Researcher: The target is a DUF3151 domain-containing protein from Actinomycetes, possibly just one domain of it: MLAEGALADDKTVTAYAYARTGYHRGLDQLRRHGWKGFGPVPYSHQPNRGFLRCVAALARAAAAIGETDEYGRCLDLLDDCDPAARPALGL

The starting binder is a nanobody: EVQLVESGGGLVQPGGSLTLSCAASGFTVSDHDMAWYRQAPGKKRELVAYILSDGETDYMKSVKGRFTISRDNAKNSVYLQMNSLRAEDTAVYYCAALLDDDVRRYWGQGTLVTVSS

A model of the two together, with the target as the first chain:
């Protein structure tokens, strides 16, 4: 039980770290294409979907490790980008 | 502690003007990107205007030419001058700030603008 719990926690923390990396790479690409951190990032525009999927993955990973502030931040960002993104991504 | 406090909302007639203020504390406004958003009843919150730390501004299409975002570094405040107001501008207006590379939004509590005869 303790070993299984520790292993599950390690995998969850690793998933969170990978989600953070994808998120920051996606942010860098958006900003290079002119996004200022405000305003829409439509899910219907195919090039945006990679970033929005990374934000959703980060939200799920944050929830799994109990990072409720980070979870809320990710949902706020998704809604600001495109309110259609949350239902499309299952959040 | 980061705080954004909006003020200046109220009831105004169509064609009128109103100035919104956002007083910031816990950070220096001129070092960060700032924005105004609004949310009309039953609608999604939408970006209205932003002012970046370098002074660049932009506006949503429906308000361009009528609204002006500005800042006063001495008062650590951001303003939204709203002219030629229309019924569709009725909303709660929120000040927003981006304080880090994670694009975390900090929001004020909002100020209500009602444009009605």
């Amino acid at each position: 039980m303790l070993a299984e719990g520790a292993l599950a926690d390690d995998k969850t923390v690793t998933a969170y770290a990978y989600a953070r990396t994808g998120y920051h790479r996606g942010l860098d690409q958006l900003r290079r294409h002119g996004w200022k951190g405000f305003g829409p990032v439509p899910y219907s525009h195919q090039p945006n979907r990679g970033f929005l999927r990374c934000v959703a993955a980060l939200a799920r990973a944050a929830a799994a490790i109990g990072e409720t502030d980070e979870y809320g931040r990710c949902l706020d960002l998704l809604d600001d980008c495109d309110p259609a993104a949350r239902p499309a991504l299952g959040l | 502690e980061v705080q954004l406090v909006e003020s200046g909302g109220g009831l105004v007639q169509p064609g009128g003007s109103l100035t919104l203020s956002c007083a910031a504390s816990g950070f220096t406004v001129s070092d960060h990107d700032m924005a105004w958003y609004r949310q009309a009843p039953g609608k999604k919150r939408e970006l209205v205007a932003y002012i970046l730390s370098d002074g660049e501004t932009d506006y949503m299409k429906s308000v361009k030419g009528r609204f002006t975002i500005s800042r006063d570094n001495a008062k650590n405040s951001v303003y939204l001058q709203m002219n030629s107001l229309r019924a569709e501008d009725t909303a709660v207006y929120y000040c927003a700030a981006l304080l880090d590379d994670d694009v975390r939004r900090y929001w004020g509590q909002g100020t209500l603008v009602t444009v009605s005869s």

How does it sit?

Modeller: Numbering runs sequentially along each chain, not by an antibody scheme. Binder D33, A35, Y37, L47, Y50 and L98 gather around F38, on a target loop. CDR3 lies against the target's helices, while binder R45 and R105 form salt bridges with target D76 and D80, respectively. All structures and binding changes here are computed, not measured.

Researcher: In the binder's CDR3, V103 rests against target L27 and L77. Would V103I help or hurt the interaction?

Modeller: Hurt, by the prediction, so the starting sequence remains the working design. Isoleucine keeps both contacts and also reaches target W35, but its extra bulk may fit poorly there.

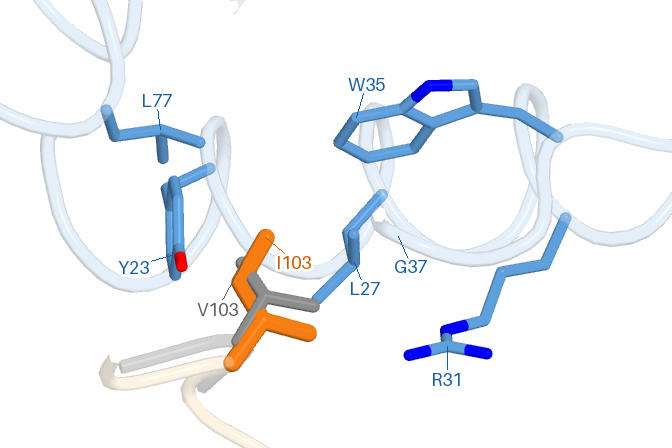
V103I near target L27, W35 and L77, with the old side chain gray, the new one orange and target residues blue. The close-ups each come from a single predicted structure, whose polar contacts are dashed; the text counts only contacts that most of the models share.

Researcher: Binder D33, in CDR1, lies against target F38. Is the interaction likely to be reinforced by D33W?

Modeller: No, it is predicted to be severely undermined. No reliable bound arrangement emerges. Tryptophan is probably too large for the crowded space around that ring.

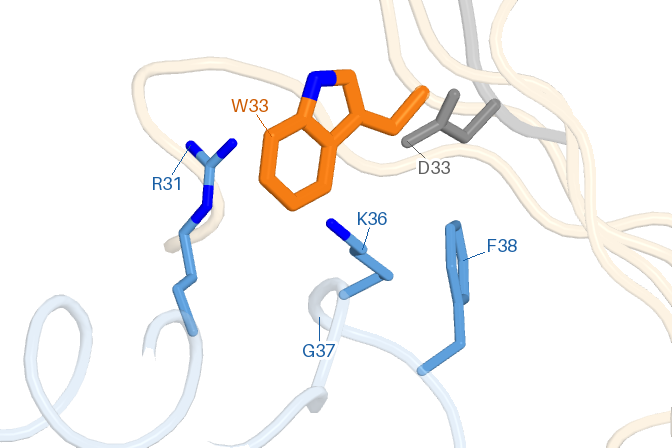
D33W beside target R31, K36, G37 and F38.

Researcher: In CDR3, L98 touches target G37 and F38, while D102 pairs with target R20 and hydrogen-bonds to Y23, H24 and R73. Would one anticipate L98M/D102G to bind less well than the working design?

Modeller: Yes, much weaker binding is anticipated, and the binder cannot be placed with confidence. Glycine removes a charge and may loosen the loop, though methionine could share the blame.

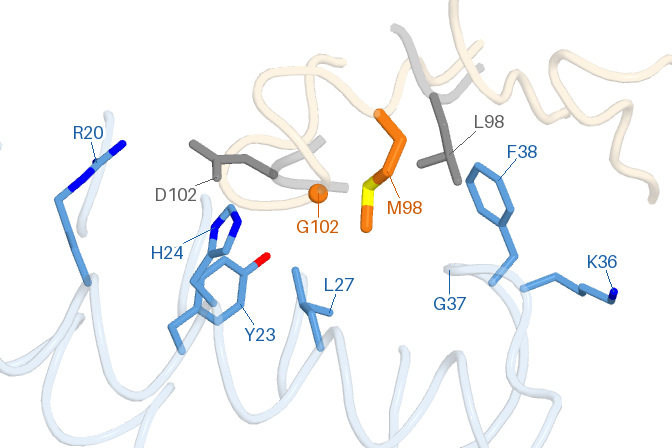
L98M/D102G with target R20, Y23, H24, G37 and F38.

Researcher: In CDR1, M34 only grazes target F38, and A35 sits against it. Does M34V/A35W weaken the interaction?

Modeller: Yes, the modelled interaction weakens greatly, leaving no dependable pose. Tryptophan plausibly takes the space the target's ring needs, but the two edits are not separated.

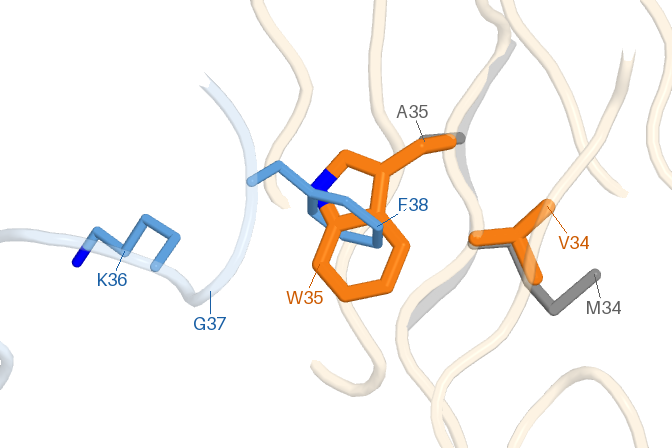
M34V/A35W laid onto the earlier design's pose, with target K36, G37 and F38.

Researcher: Back at binder D33, against target F38, would D33G help or hurt?

Modeller: Neither, really: predicted binding is about the same, and the edit is not kept. Glycine hardly reaches the ring, which suggests the aspartate's contact brings little net benefit.

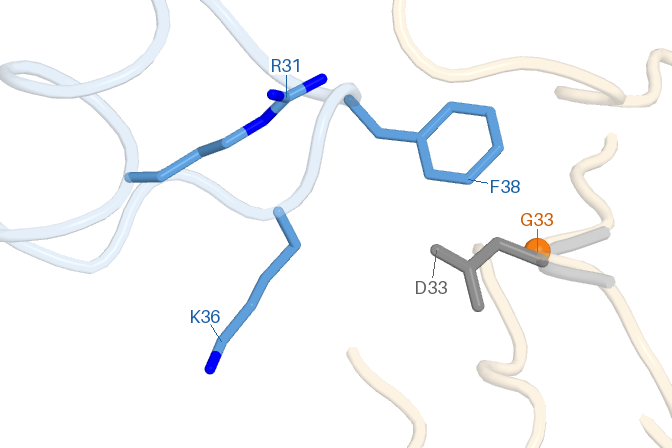
D33G near target R31, K36 and F38.

Researcher: Y50, in CDR2, lies against target K36 and F38, and binder D102 has its salt bridge to target R20 and its hydrogen bonds. Is the interaction likely to be reinforced by Y50D/D102Y?

Modeller: No, it is expected to suffer badly, with no trustworthy pose. Removing an aromatic wall from one patch and a charge pair from another could each be costly.

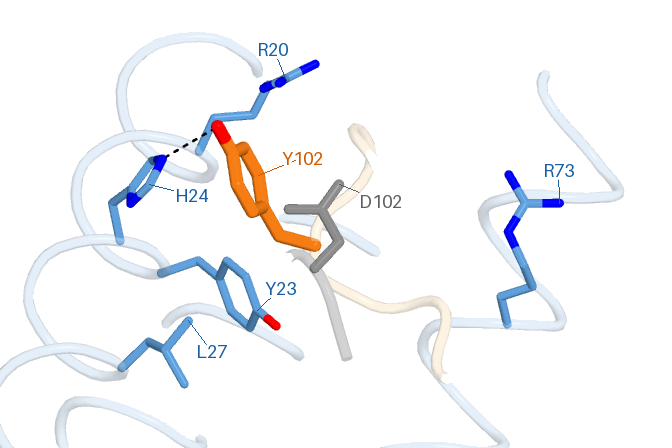
D102Y among target R20, Y23, H24, L27 and R73.

Researcher: E56, in CDR2, just brushes target K36. Would one anticipate the E56D variant to bind less well?

Modeller: No, comparable binding is anticipated, and the working design keeps E56. The shorter aspartate has no lasting target contact, but there seems to be little to lose in this setting.

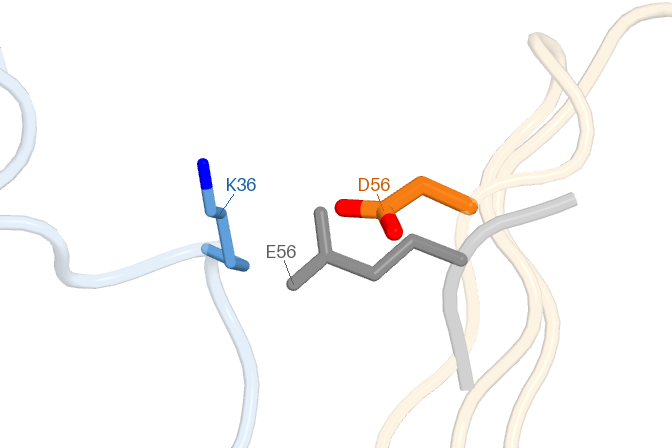
E56D with target K36.

Researcher: Binder A35 touches target F38. Does A35S weaken the interaction?

Modeller: Yes, it weakens the predicted interaction, so alanine stays. Serine still meets the ring, but its hydroxyl is probably unwelcome in a tight, nonpolar space, where it would have to shed water.

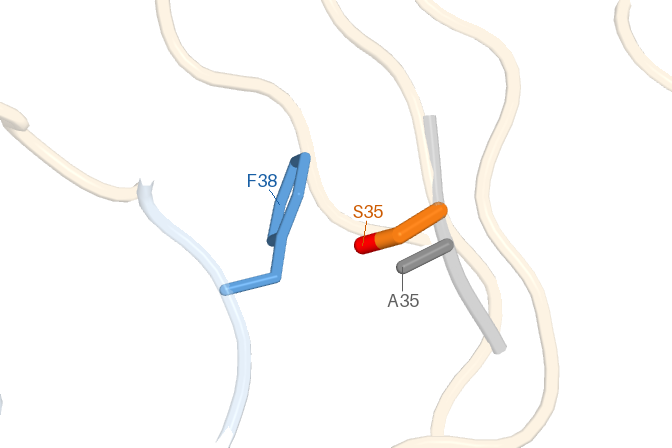
A35S beside target F38.

Researcher: Binder L98 contacts target G37 and F38, and binder R104 lies against target R73, a like charge. Would L98R/R104Y help or hurt?

Modeller: Hurt, as modelled, and neither edit is kept. Y104 meets target E70 and R73, hydrogen-bonding to the latter, and binder V103 gains target Y23. However, R98, though still on target F38, brings its positive charge near target R31. Binder D102 also loses its links to target R20, H24 and R73. The new repulsion and lost bonds may outweigh whatever tyrosine offers.

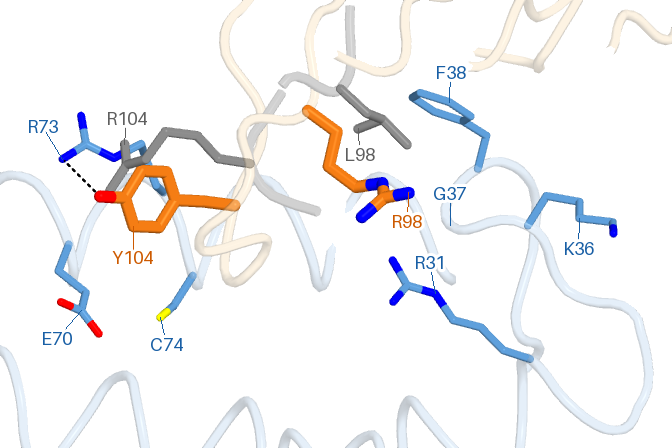
L98R/R104Y with target R31, F38, E70 and R73.

Researcher: H32, in CDR1, makes no stable target contact, and binder R104 still sits against target R73. Is the interaction likely to be reinforced by H32N/R104F?

Modeller: Yes, it is predicted to be reinforced, and this becomes the working design. N32 makes no stable contact either, while F104 nestles among target Y23, R73, C74 and L77. Binder L52 gains target F38, and binder D102 rearranges against target Y23, giving up hydrogen bonds to H24 and R73. Replacing a repelled charge with nonpolar packing is the likeliest explanation, although H32N may contribute.

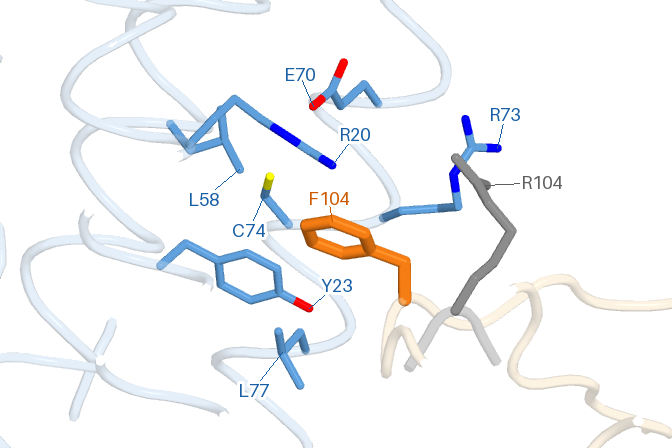
R104F among target Y23, R73, C74 and L77.

Researcher: Binder L98 now touches target G37 and F38; binder V103 touches target Y23, L27, W35, G37 and L77; and F104 sits as you describe. Would one anticipate L98V/V103G/F104L to bind less well than the working design?

Modeller: No, one would anticipate better binding, and all three edits carry forward. V98 keeps target F38, L104 keeps target R73, C74 and L77, and G103 only skims the surface. Binder D102 trades its contacts with target Y23 for a backbone hydrogen bond, and binder D101 loses one to target R31. These contacts do not explain the gain; perhaps smaller side chains let CDR3 settle with less strain.

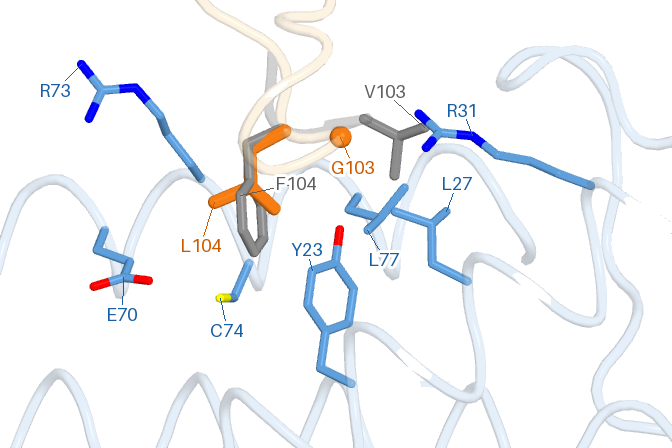
V103G/F104L with target Y23, L27, R73, C74 and L77.

Researcher: Binder D102 has that backbone bond to target Y23, and binder L104 lies on target R73, C74 and L77. Does D102E/L104R weaken the interaction?

Modeller: Yes, the computed interaction weakens sharply, and no convincing complex emerges. Arginine would restore a positive charge beside target R73, a plausible cause, though the longer acid at 102 may also matter.

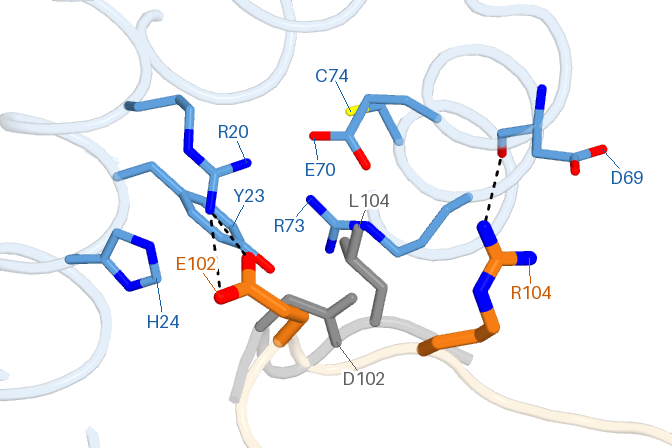
D102E/L104R near target R20, Y23, E70, R73 and C74.

Researcher: Binder Y50 flanks target F38. Binder R105 pairs with target D80, leans on L77 and hydrogen-bonds to the backbone of G37. Would Y50L/R105H help or hurt?

Modeller: Hurt, and heavily, according to the prediction. The binder's placement becomes uncertain. Histidine is shorter and mostly neutral, so it probably cannot link the target's loop and helix as arginine does. Losing the tyrosine ring may add to the cost.

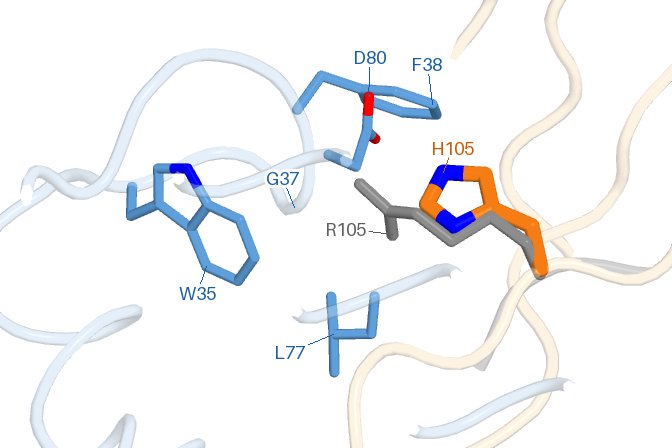
R105H laid onto the earlier design's pose, with target G37, F38, L77 and D80.

Researcher: The working design still has D33 against target F38. In this background, is the interaction likely to be reinforced by D33G?

Modeller: Yes, it is predicted to be greatly reinforced, and the edit joins the working design. G33 again makes only faint contact with the ring, but now binder D100 gains a salt bridge and a backbone hydrogen bond to target R31, while binder K44 leaves target P83. Removing the aspartate may let the remodelled CDR3 bring its own acid to that arginine. The same edit is neutral in the starting design, so its value depends on the surrounding sequence.

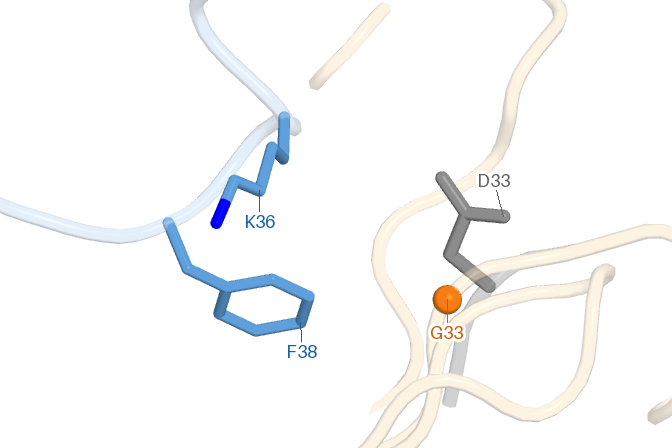
D33G beside target K36 and F38.

Researcher: Binder Y50 still flanks target F38, and binder G103 lightly brushes target Y23, L27, R31 and L77. Would one anticipate Y50Q/G103E to bind less well?

Modeller: Yes, far weaker binding is anticipated, without a credible pose. Glutamate may push bulk and charge into a largely nonpolar spot, while glutamine gives up aromatic packing. Either could be responsible.

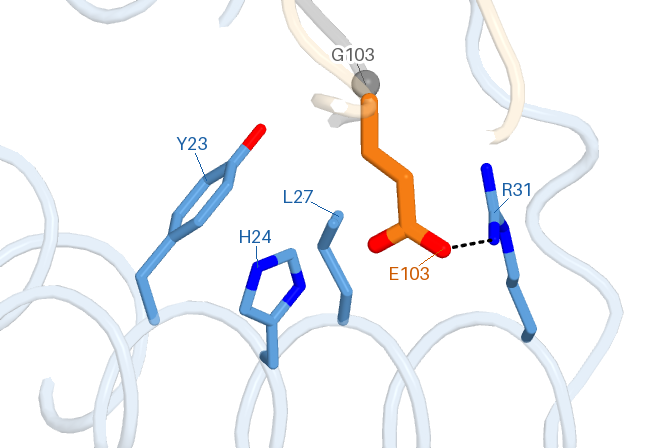
G103E near target Y23, H24, L27 and R31.

Researcher: In CDR3, V98 rests on target F38 and D101 scarcely reaches target H24. Does V98H/D101S weaken the interaction?

Modeller: Yes, predicted binding falls a long way, so the working design stands. S101 remains peripheral. H98 touches target W35, G37 and F38, and hydrogen-bonds to R31 and the G37 backbone. Some contacts appear elsewhere too, but binder L52 loses target F38, binder L104 loses target L77, and binder D100 loses its backbone bond to target R31. Histidine may be making its contacts at the expense of the overall fit, though the serine's part is unresolved.

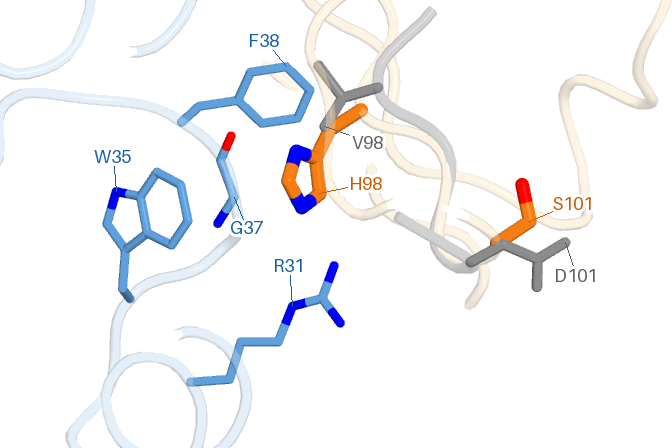
V98H/D101S with target R31, W35, G37 and F38.

Researcher: Which design comes out best overall?

Modeller: The one carrying H32N/D33G/L98V/V103G/R104L relative to the start. It has a confidently modelled interface and is predicted to bind far better than the starting design: EVQLVESGGGLVQPGGSLTLSCAASGFTVSDNGMAWYRQAPGKKRELVAYILSDGETDYMKSVKGRFTISRDNAKNSVYLQMNSLRAEDTAVYYCAAVLDDDGLRYWGQGTLVTVSS

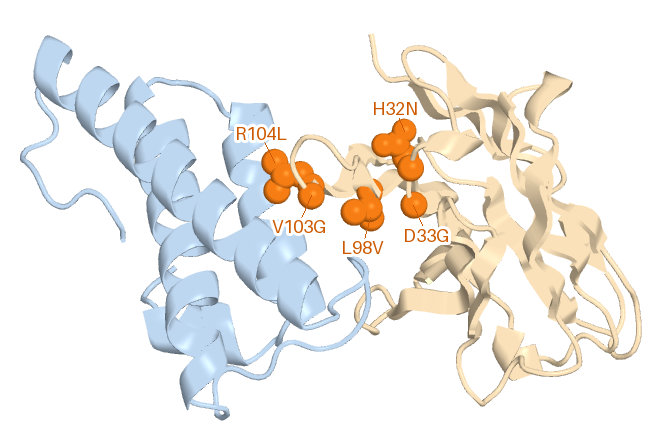
The whole final complex, with the target pale blue, the binder pale orange and side chains that differ from the start as orange spheres.

Researcher: What does this target want from a binder?

Modeller: The predictions favor a snug, largely nonpolar cradle for target F38, built from binder A35, L47, Y50, L52 and V98. Position 35 does best small and nonpolar, and a modest aliphatic residue suits 98. Every variant replacing Y50 fares much worse, though each carries another edit.

Along the helices, they favor a hydrophobic residue at binder 104, against target R73 and L77. Glycine at 103 suits the final loop, and glycine at 33 pays off once the other edits are present.

Around these patches, they favor complementary charges: binder R45 with target D76, binder R105 with target D80, binder E56 with target K36, and binder D100 with target R31. Binder Y37 and W107 add hydrogen bonds to target D80 and D76, respectively.

They disfavor extra bulk at binder 33 or 103 and a hydroxyl at 35. With less certainty, because the edits come in pairs, they also disfavor tryptophan at 35, large polar residues at 98, an acid at 103, a positive charge at 104 and the loss of R105.